Q: The target is a YgiT family zinc finger protein.

Target sequence: MKEQQIHWCDKCNKEVQFEEDKHFIERDETLTFKGETVTVIGAKIPVCHVCNNEITDEKLDTKIMQSAIKLWEEKTGKRFK

Starting minibinder: NKKFSLSEILTITIPEFREVLIENGEKDYVSFDVAEKVIERLVKILGLSPSIIDSATKIIRNYLEENGRPRISLKRFMVFFIDVILDNYAQ

Co-folded model of the target and the binder:
Amino acid sequence: MKEQQIHWCDKCNKEVQFEEDKHFIERDETLTFKGETVTVIGAKIPVCHVCNNEITDEKLDTKIMQSAIKLWEEKTGKRFK
Amino acid sequence: NKKFSLSEILTITIPEFREVLIENGEKDYVSFDVAEKVIERLVKILGLSPSIIDSATKIIRNYLEENGRPRISLKRFMVFFIDVILDNYAQ
Repeated sequence: MKEQQIHWCDKCNKEVQFEEDKHFIERDETLTFKGETVTVIGAKIPVCHVCNNEITDEKLDTKIMQSAIKLWEEKTGKRFK
Repeated sequence: NKKFSLSEILTITIPEFREVLIENGEKDYVSFDVAEKVIERLVKILGLSPSIIDSATKIIRNYLEENGRPRISLKRFMVFFIDVILDNYAQ
């Protein structure tokens, strides 16, 4: 079962309810590490359900970061040990 | 010096960010001063060079000032922190 959470939305300047399986948008997220750009295709970006501003969610953000670093390793041939 | 994989770094960093956030009464975003505390804690836990603290805090400070933001999110913090440590860990 998905845990319901409360997150802060800077744009609304208030706490908003967050549901991991509902309150996200999908878009390609581009991240740059040491001058090398990688794109996480179809990343689930957590958003405020009131204003659609990007907010922080630990689980969704972790998945994006894990994907980004894996892509960076593949692109550069380096491994993070 | 090479104690941790990328997966371990992420697994360690995210809970520490959350714990420091809670300890300082902030939600989902942290001020520069709190971010500095997270960096100091992570450098100790990960056994990294203390010089990384100065590098990471400088990048975060510049980001916040250039964008007129009072606080930084977890995702943005992770991008900067990982960027700073990559040359010490990537091979």

A: All structures and outcomes here are computed predictions, not measurements.

Q: Is L10M/Y29V/R71E/I82S worth synthesizing for tighter binding?

A: No, it is predicted to bind far worse, with no reliable placement on the target. In the starting binder, Leu10 rests against target Met65 and Gln66, and Ile82 against Phe33 and Ile69. Binder Tyr29 touches target Asp10, which also forms a salt bridge with binder Arg71. Reversing that charge and putting serine on a hydrophobic surface could both hurt, but the four mutations cannot be separated.

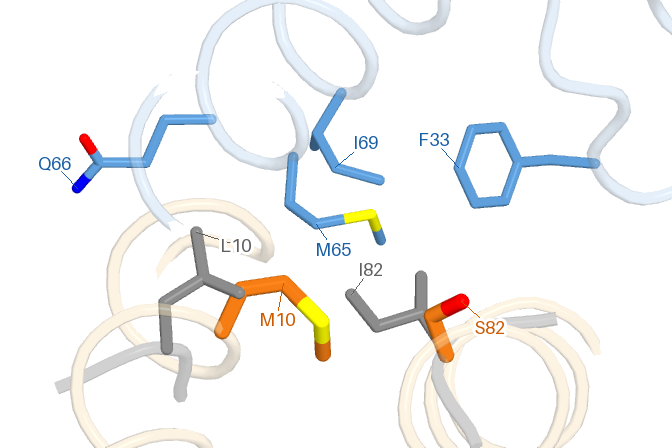
L10M and I82S near target Phe33, Met65, Gln66 and Ile69, with old side chains gray, new ones orange and target residues blue. Throughout, dashed lines are the polar contacts of just the one model drawn; a bond that most other predictions lack is treated as absent in the text.

Q: What consequence does L6T/I14N/R71E/D83E have?

A: Predicted binding becomes far weaker, again without a dependable pose. Binder Leu6 normally meets target Ile69 and Phe80, Ile14 meets Glu58 and Thr62, and Asp83 lies against Phe33 and hydrogen-bonds to Lys34. Two hydrophobic side chains turn polar and the charge reversal recurs, so no single cause stands out.

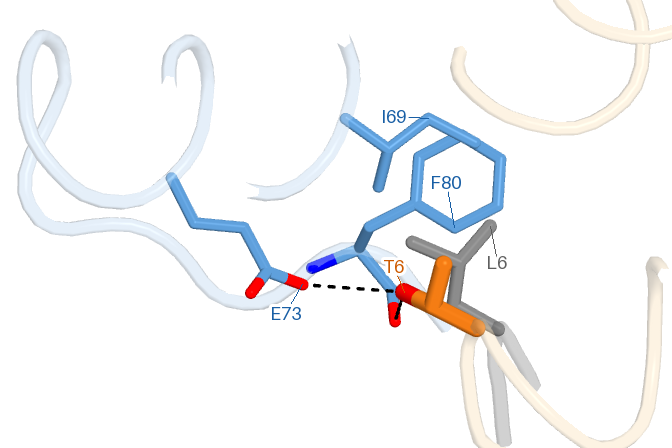
L6T beside target Ile69, Glu73 and Phe80.

Q: I'm planning to introduce K3N/P50Q/L86I/A90V. What happens?

A: Predicted binding increases, making this the current lead. Binder Val90 keeps alanine's contacts with target Trp72 and Lys78 and adds Arg79 and Phe80, plausibly filling that patch better. Binder Ile86 gives up target Phe33 but retains Lys34, Trp72 and Phe80. Binder Asn3 picks up target Lys81, while position 50 makes no steady contact. The credit belongs to the set.

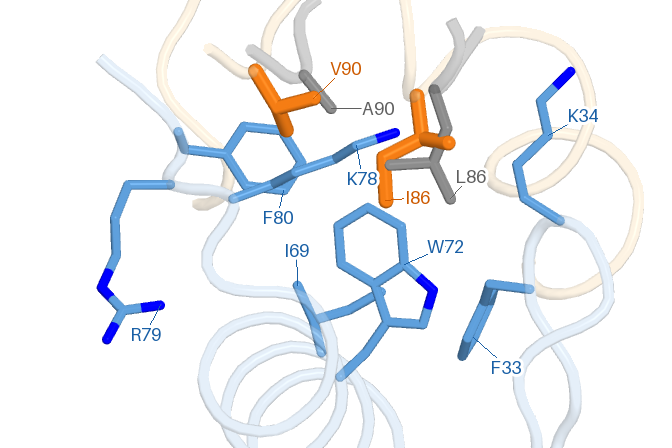
L86I and A90V among target Phe33, Lys34, Trp72, Lys78, Arg79 and Phe80.

Q: Is Y89A worth making?

A: No, it is predicted to bind worse. At the end of the binder's fourth helix, Ala89 still touches target Phe80, but the backbone hydrogen bond to Lys81 disappears. A methyl group presumably covers Phe80 less well than tyrosine's ring.

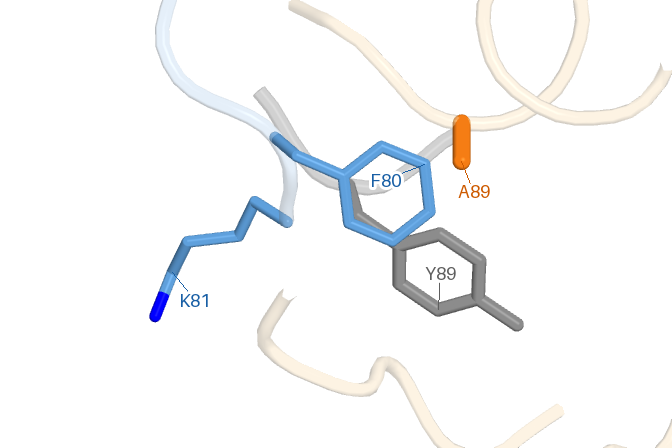
Y89A beside target Phe80 and Lys81.

Q: What does Q91N do to binding?

A: Essentially nothing, by prediction, so the current lead stays. Either residue at the binder's tip touches target Lys81 and hydrogen-bonds to Arg79. That bond joins two backbones, which may explain why shortening the side chain matters little.

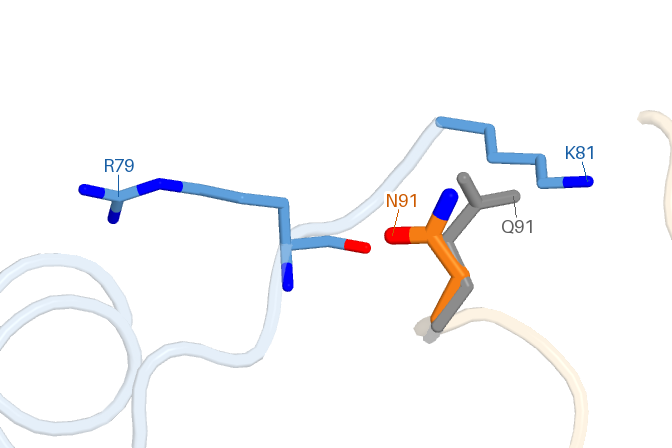
Q91N beside target Arg79 and Lys81.

Q: Suppose I introduce I14R/R76I/D83F/D87W?

A: Predicted binding drops sharply, and no trustworthy pose emerges. In the current lead, Ile14 touches target Glu58, and Arg76 only grazes Glu29 and Leu31. Binder Asp83 hydrogen-bonds to the backbone of target Lys34, while Asp87 forms salt bridges with Lys34 and Lys78. Bulky aromatics cannot reproduce those carboxylate interactions, though the other mutations may contribute.

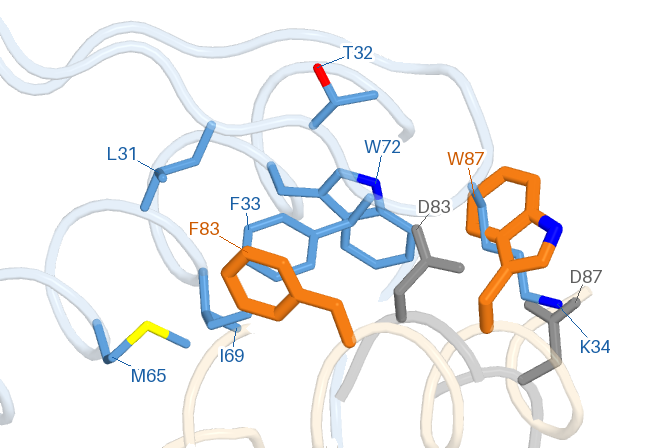
D83F and D87W, laid onto the earlier design's pose, near target Thr32, Phe33, Lys34 and Trp72.

Q: Would K75H/I86D be worth synthesizing?

A: No, it is expected to bind far worse. Both sit on the binder's fourth helix. His75 still touches target Asp61 and Ile64 but loses lysine's salt bridges to Glu29 and Glu54. Binder Asp86 keeps target Lys34 while losing Trp72 and Phe80. A shorter, mostly neutral residue seems ill suited to the acidic site, as does a charge beside the aromatic rings.

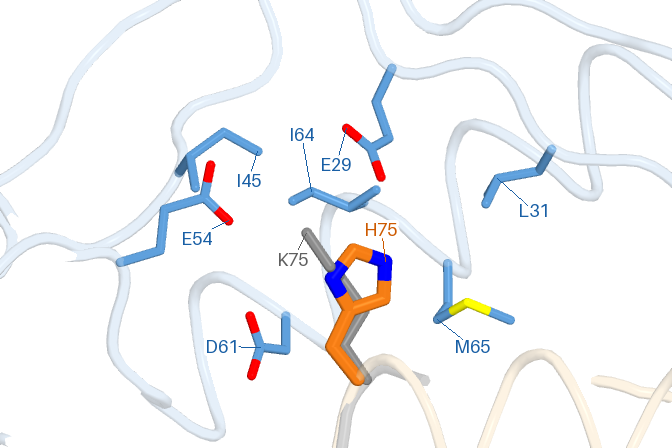
K75H among target Glu29, Glu54, Asp61 and Ile64.

Q: What is the consequence of I9A/R18N/L74M/K75L?

A: Modelled binding becomes far weaker. Binder Leu75 touches target Asp61 and Met65 but cannot form salt bridges with Glu29 and Glu54. Binder Asn18 reduces arginine's salt bridge with target Glu58 to a hydrogen bond. Binder Met74 shifts from target Thr56 to Glu58 and Asp61, and Ala9 loses a faint contact with Phe80. Removing two positive charges from an acidic surface is a likely cause.

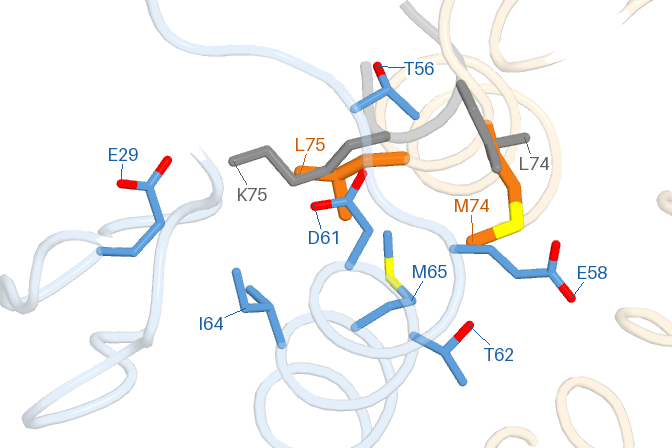
K75L and L74M near target Glu29, Thr56, Glu58, Asp61 and Met65.

Q: I'm planning S7N. What happens?

A: Predicted binding increases, and this becomes the current lead. Ser7, on the binder's first helix, has no steady contact, whereas the longer asparagine hydrogen-bonds to target Gln66. That new bond probably explains the gain, which comes even though binder Tyr89 loses its backbone bond to target Lys81.

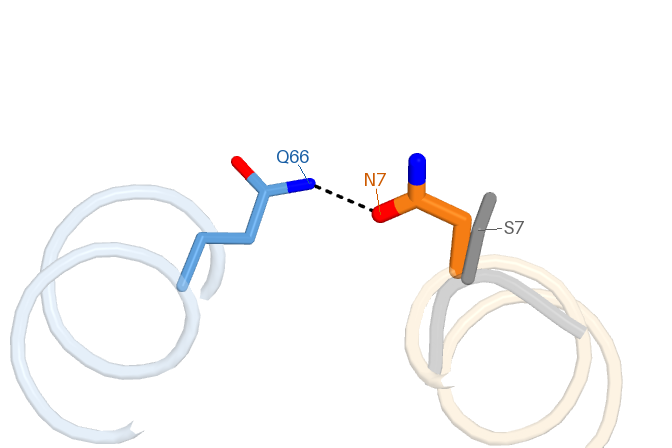
S7N beside target Gln66.

Q: Is N3S/K75D worth making?

A: No, it is predicted to bind far worse, with no credible pose. Binder Asn3 has no steady contact in the current lead, so suspicion falls on Asp75. It puts a negative charge where lysine pairs with target Glu29 and Glu54 and touches Asp61.

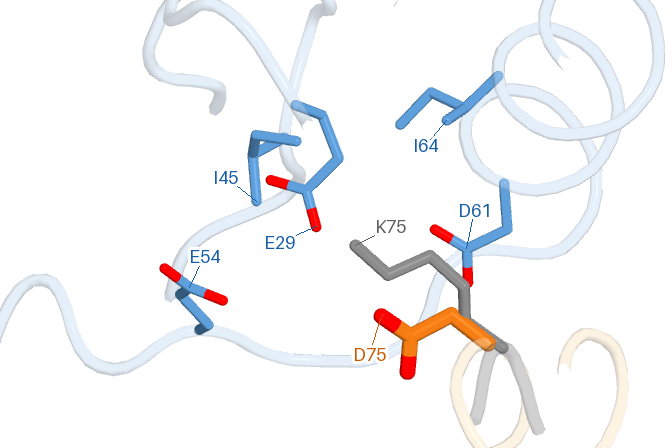
K75D near target Glu29, Glu54 and Asp61.

Q: What effect does L6A have?

A: Predicted binding is about unchanged, so Leu6 stays. Alanine still touches target Ile69 and Phe80. Along the same binder helix, Ile9, Leu10 and Arg18 gain packing with target Phe80, Met65 and Glu58 respectively, perhaps offsetting the lost bulk.

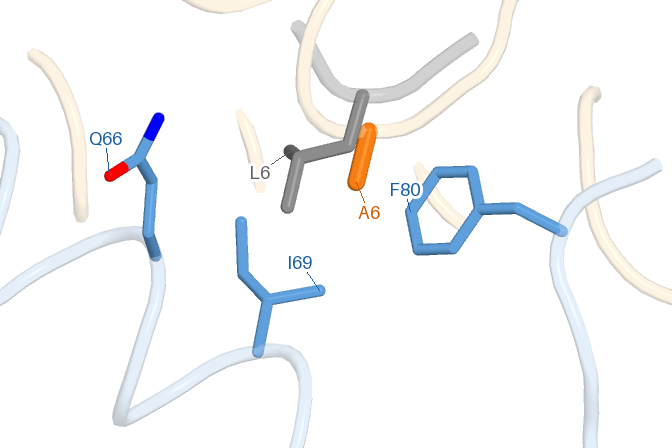
L6A beside target Gln66, Ile69 and Phe80.

Q: What if I introduce L74P/D87N?

A: Binding is expected to stay put, and the current lead stands. Binder Pro74 keeps target Thr56 but loses Glu58. Binder Asn87 still touches target Lys34, without the salt bridges to Lys34 and Lys78. Those bridges appear dispensable here, although new packing by binder Ile9 and Leu10 may compensate.

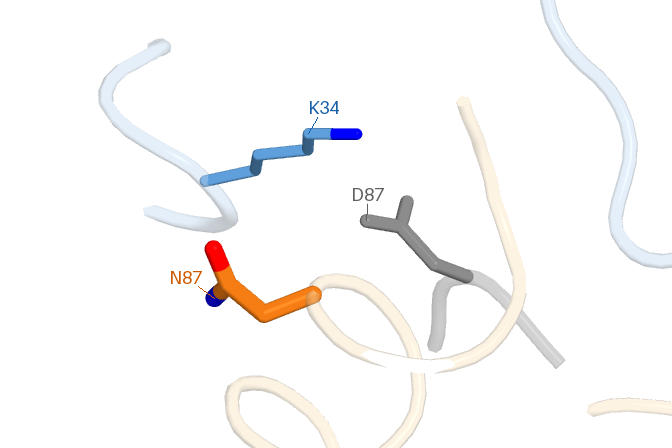
D87N beside target Lys34, with the old binder laid onto the new pose.

Q: Is L74I worth synthesizing?

A: No, its predicted binding is weaker. Binder Ile74 keeps target Thr56 and loses Glu58. Proline loses the same contact in the previous round with no overall penalty, so the contacts alone don't explain this result.

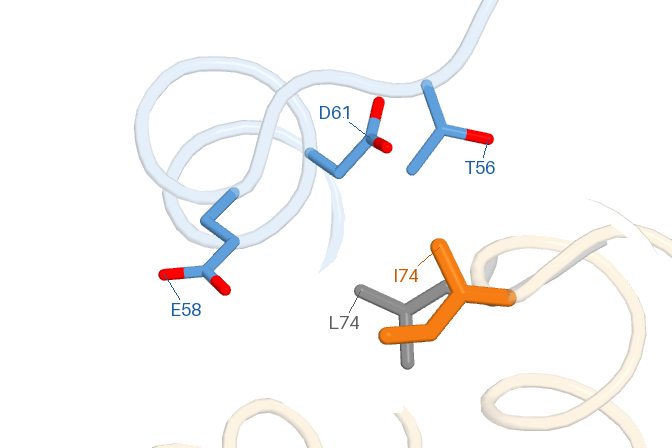
L74I near target Thr56, Glu58 and Asp61.

Q: What consequence does D28S/E66K have?

A: Predicted binding becomes far stronger, giving a new current lead. In a binder loop, Ser28 still rests against target Trp8 but trades aspartate's hydrogen bond to the Trp8 backbone for one to Thr56. Binder position 66 makes no steady contact before or after. Binder Leu10, Arg18 and Val79 gain packing with target Met65, Glu58 and Phe33, while Arg71 loses its salt bridge to Asp10. Both mutations make the binder less negative, which may suit the target's acidic patches, but neither is isolated.

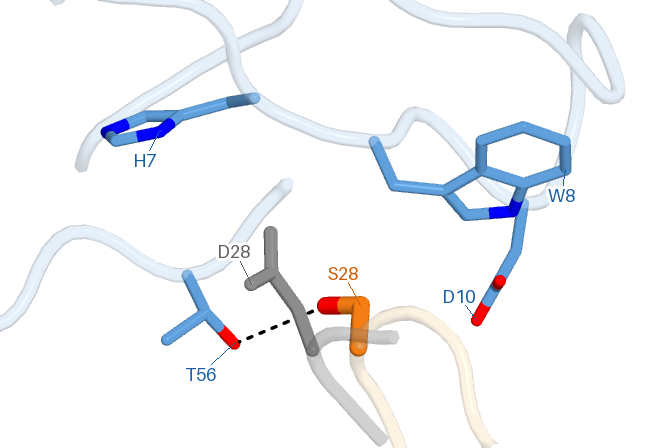
D28S among target His7, Trp8, Asp10 and Thr56.

Q: I'm planning Q91N on this new lead. What happens?

A: Predicted binding again stays put, so Gln91 remains. The backbone bond to target Arg79 and the contact with Lys81 both persist. Binder Arg18 loses some packing against target Glu58, with no apparent cost.

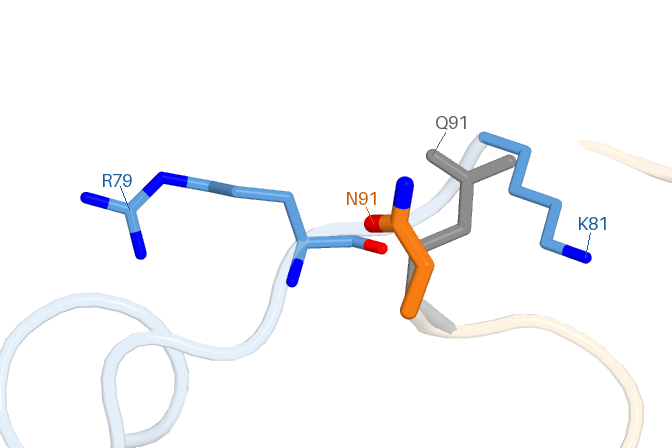
Q91N in the updated binder, beside target Arg79 and Lys81.

Q: Is R18N/D83W worth making?

A: No, it is expected to bind far worse. Binder Asn18 again offers target Glu58 a hydrogen bond instead of a salt bridge. Despite its size, binder Trp83 only brushes target Phe33 and Lys34, and aspartate's bond to the Lys34 backbone is gone. Binder Ser28 also loses target Trp8 and Thr56, suggesting that the disturbance spreads.

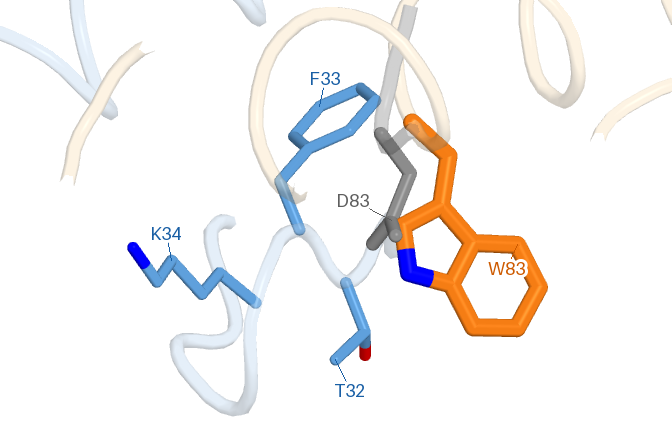
D83W beside target Thr32, Phe33 and Lys34.

Q: What does F4L/I14A/K27M/V90L do?

A: Predicted binding becomes weaker. Binder Leu90 keeps target Trp72, Lys78 and Phe80 but loses Arg79, and Leu4 loses a slight contact with Phe80. Binder Ala14 and Met27 still touch target Glu58 and Trp8 respectively. Elsewhere, binder Val79 loses target Phe33, and Asp87 its bridge to Lys78. Several small losses may add up.

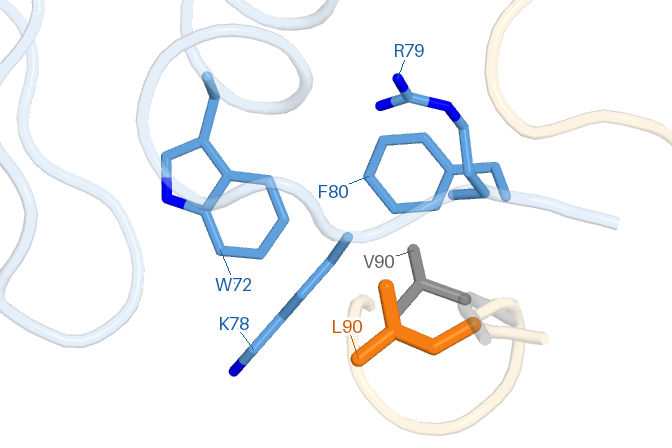
V90L among target Trp72, Lys78, Arg79 and Phe80.

Q: Which design is best overall, and what does this target want?

A: The best is the current lead, carrying K3N/S7N/D28S/P50Q/E66K/L86I/A90V. It has a confidently modelled interface and is predicted to bind far better than the start.

Its sequence: NKNFSLNEILTITIPEFREVLIENGEKSYVSFDVAEKVIERLVKILGLSQSIIDSATKIIRNYLEKNGRPRISLKRFMVFFIDVIIDNYVQ

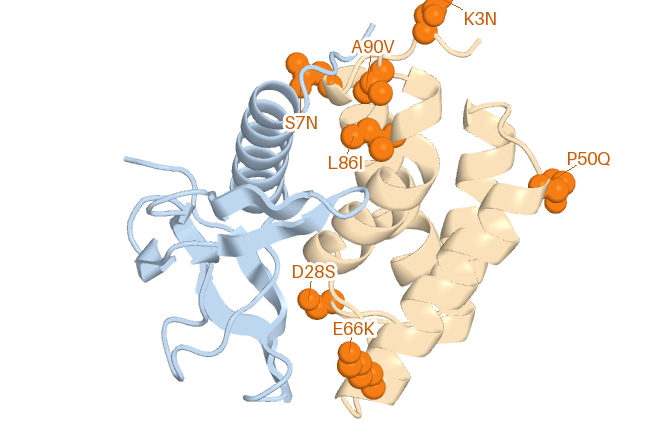
The final complex, with the target pale blue, the binder pale orange and side chains that differ from the start as orange spheres.

The predictions favor a binder whose fourth helix carries most of the interface. Its hydrophobic Met78, Val79 and Ile82 cover the target surface around Leu31, Phe33 and Met65. Binder Ile86 and Val90 meet target Trp72 and Phe80, with Tyr89 also against Phe80. Leucine is preferred to isoleucine at binder position 74.

The target's acidic residues appear to want long, positive side chains: binder Lys75 for Glu29 and Glu54, and binder Arg18 for Glu58. Small polar residues suit the hydrogen-bonding sites, with binder Asn7 at target Gln66, Ser28 at Thr56 and Asp83 at the Lys34 backbone. Binder positions 6, 87 and 91 tolerate some change.

The predictions argue against shrinking binder Tyr89 to alanine. They also disfavor replacing Lys75 or Arg18, placing aromatics at 83, putting a charge at 86 and reversing the charge at 71, although those changes appear only alongside other mutations.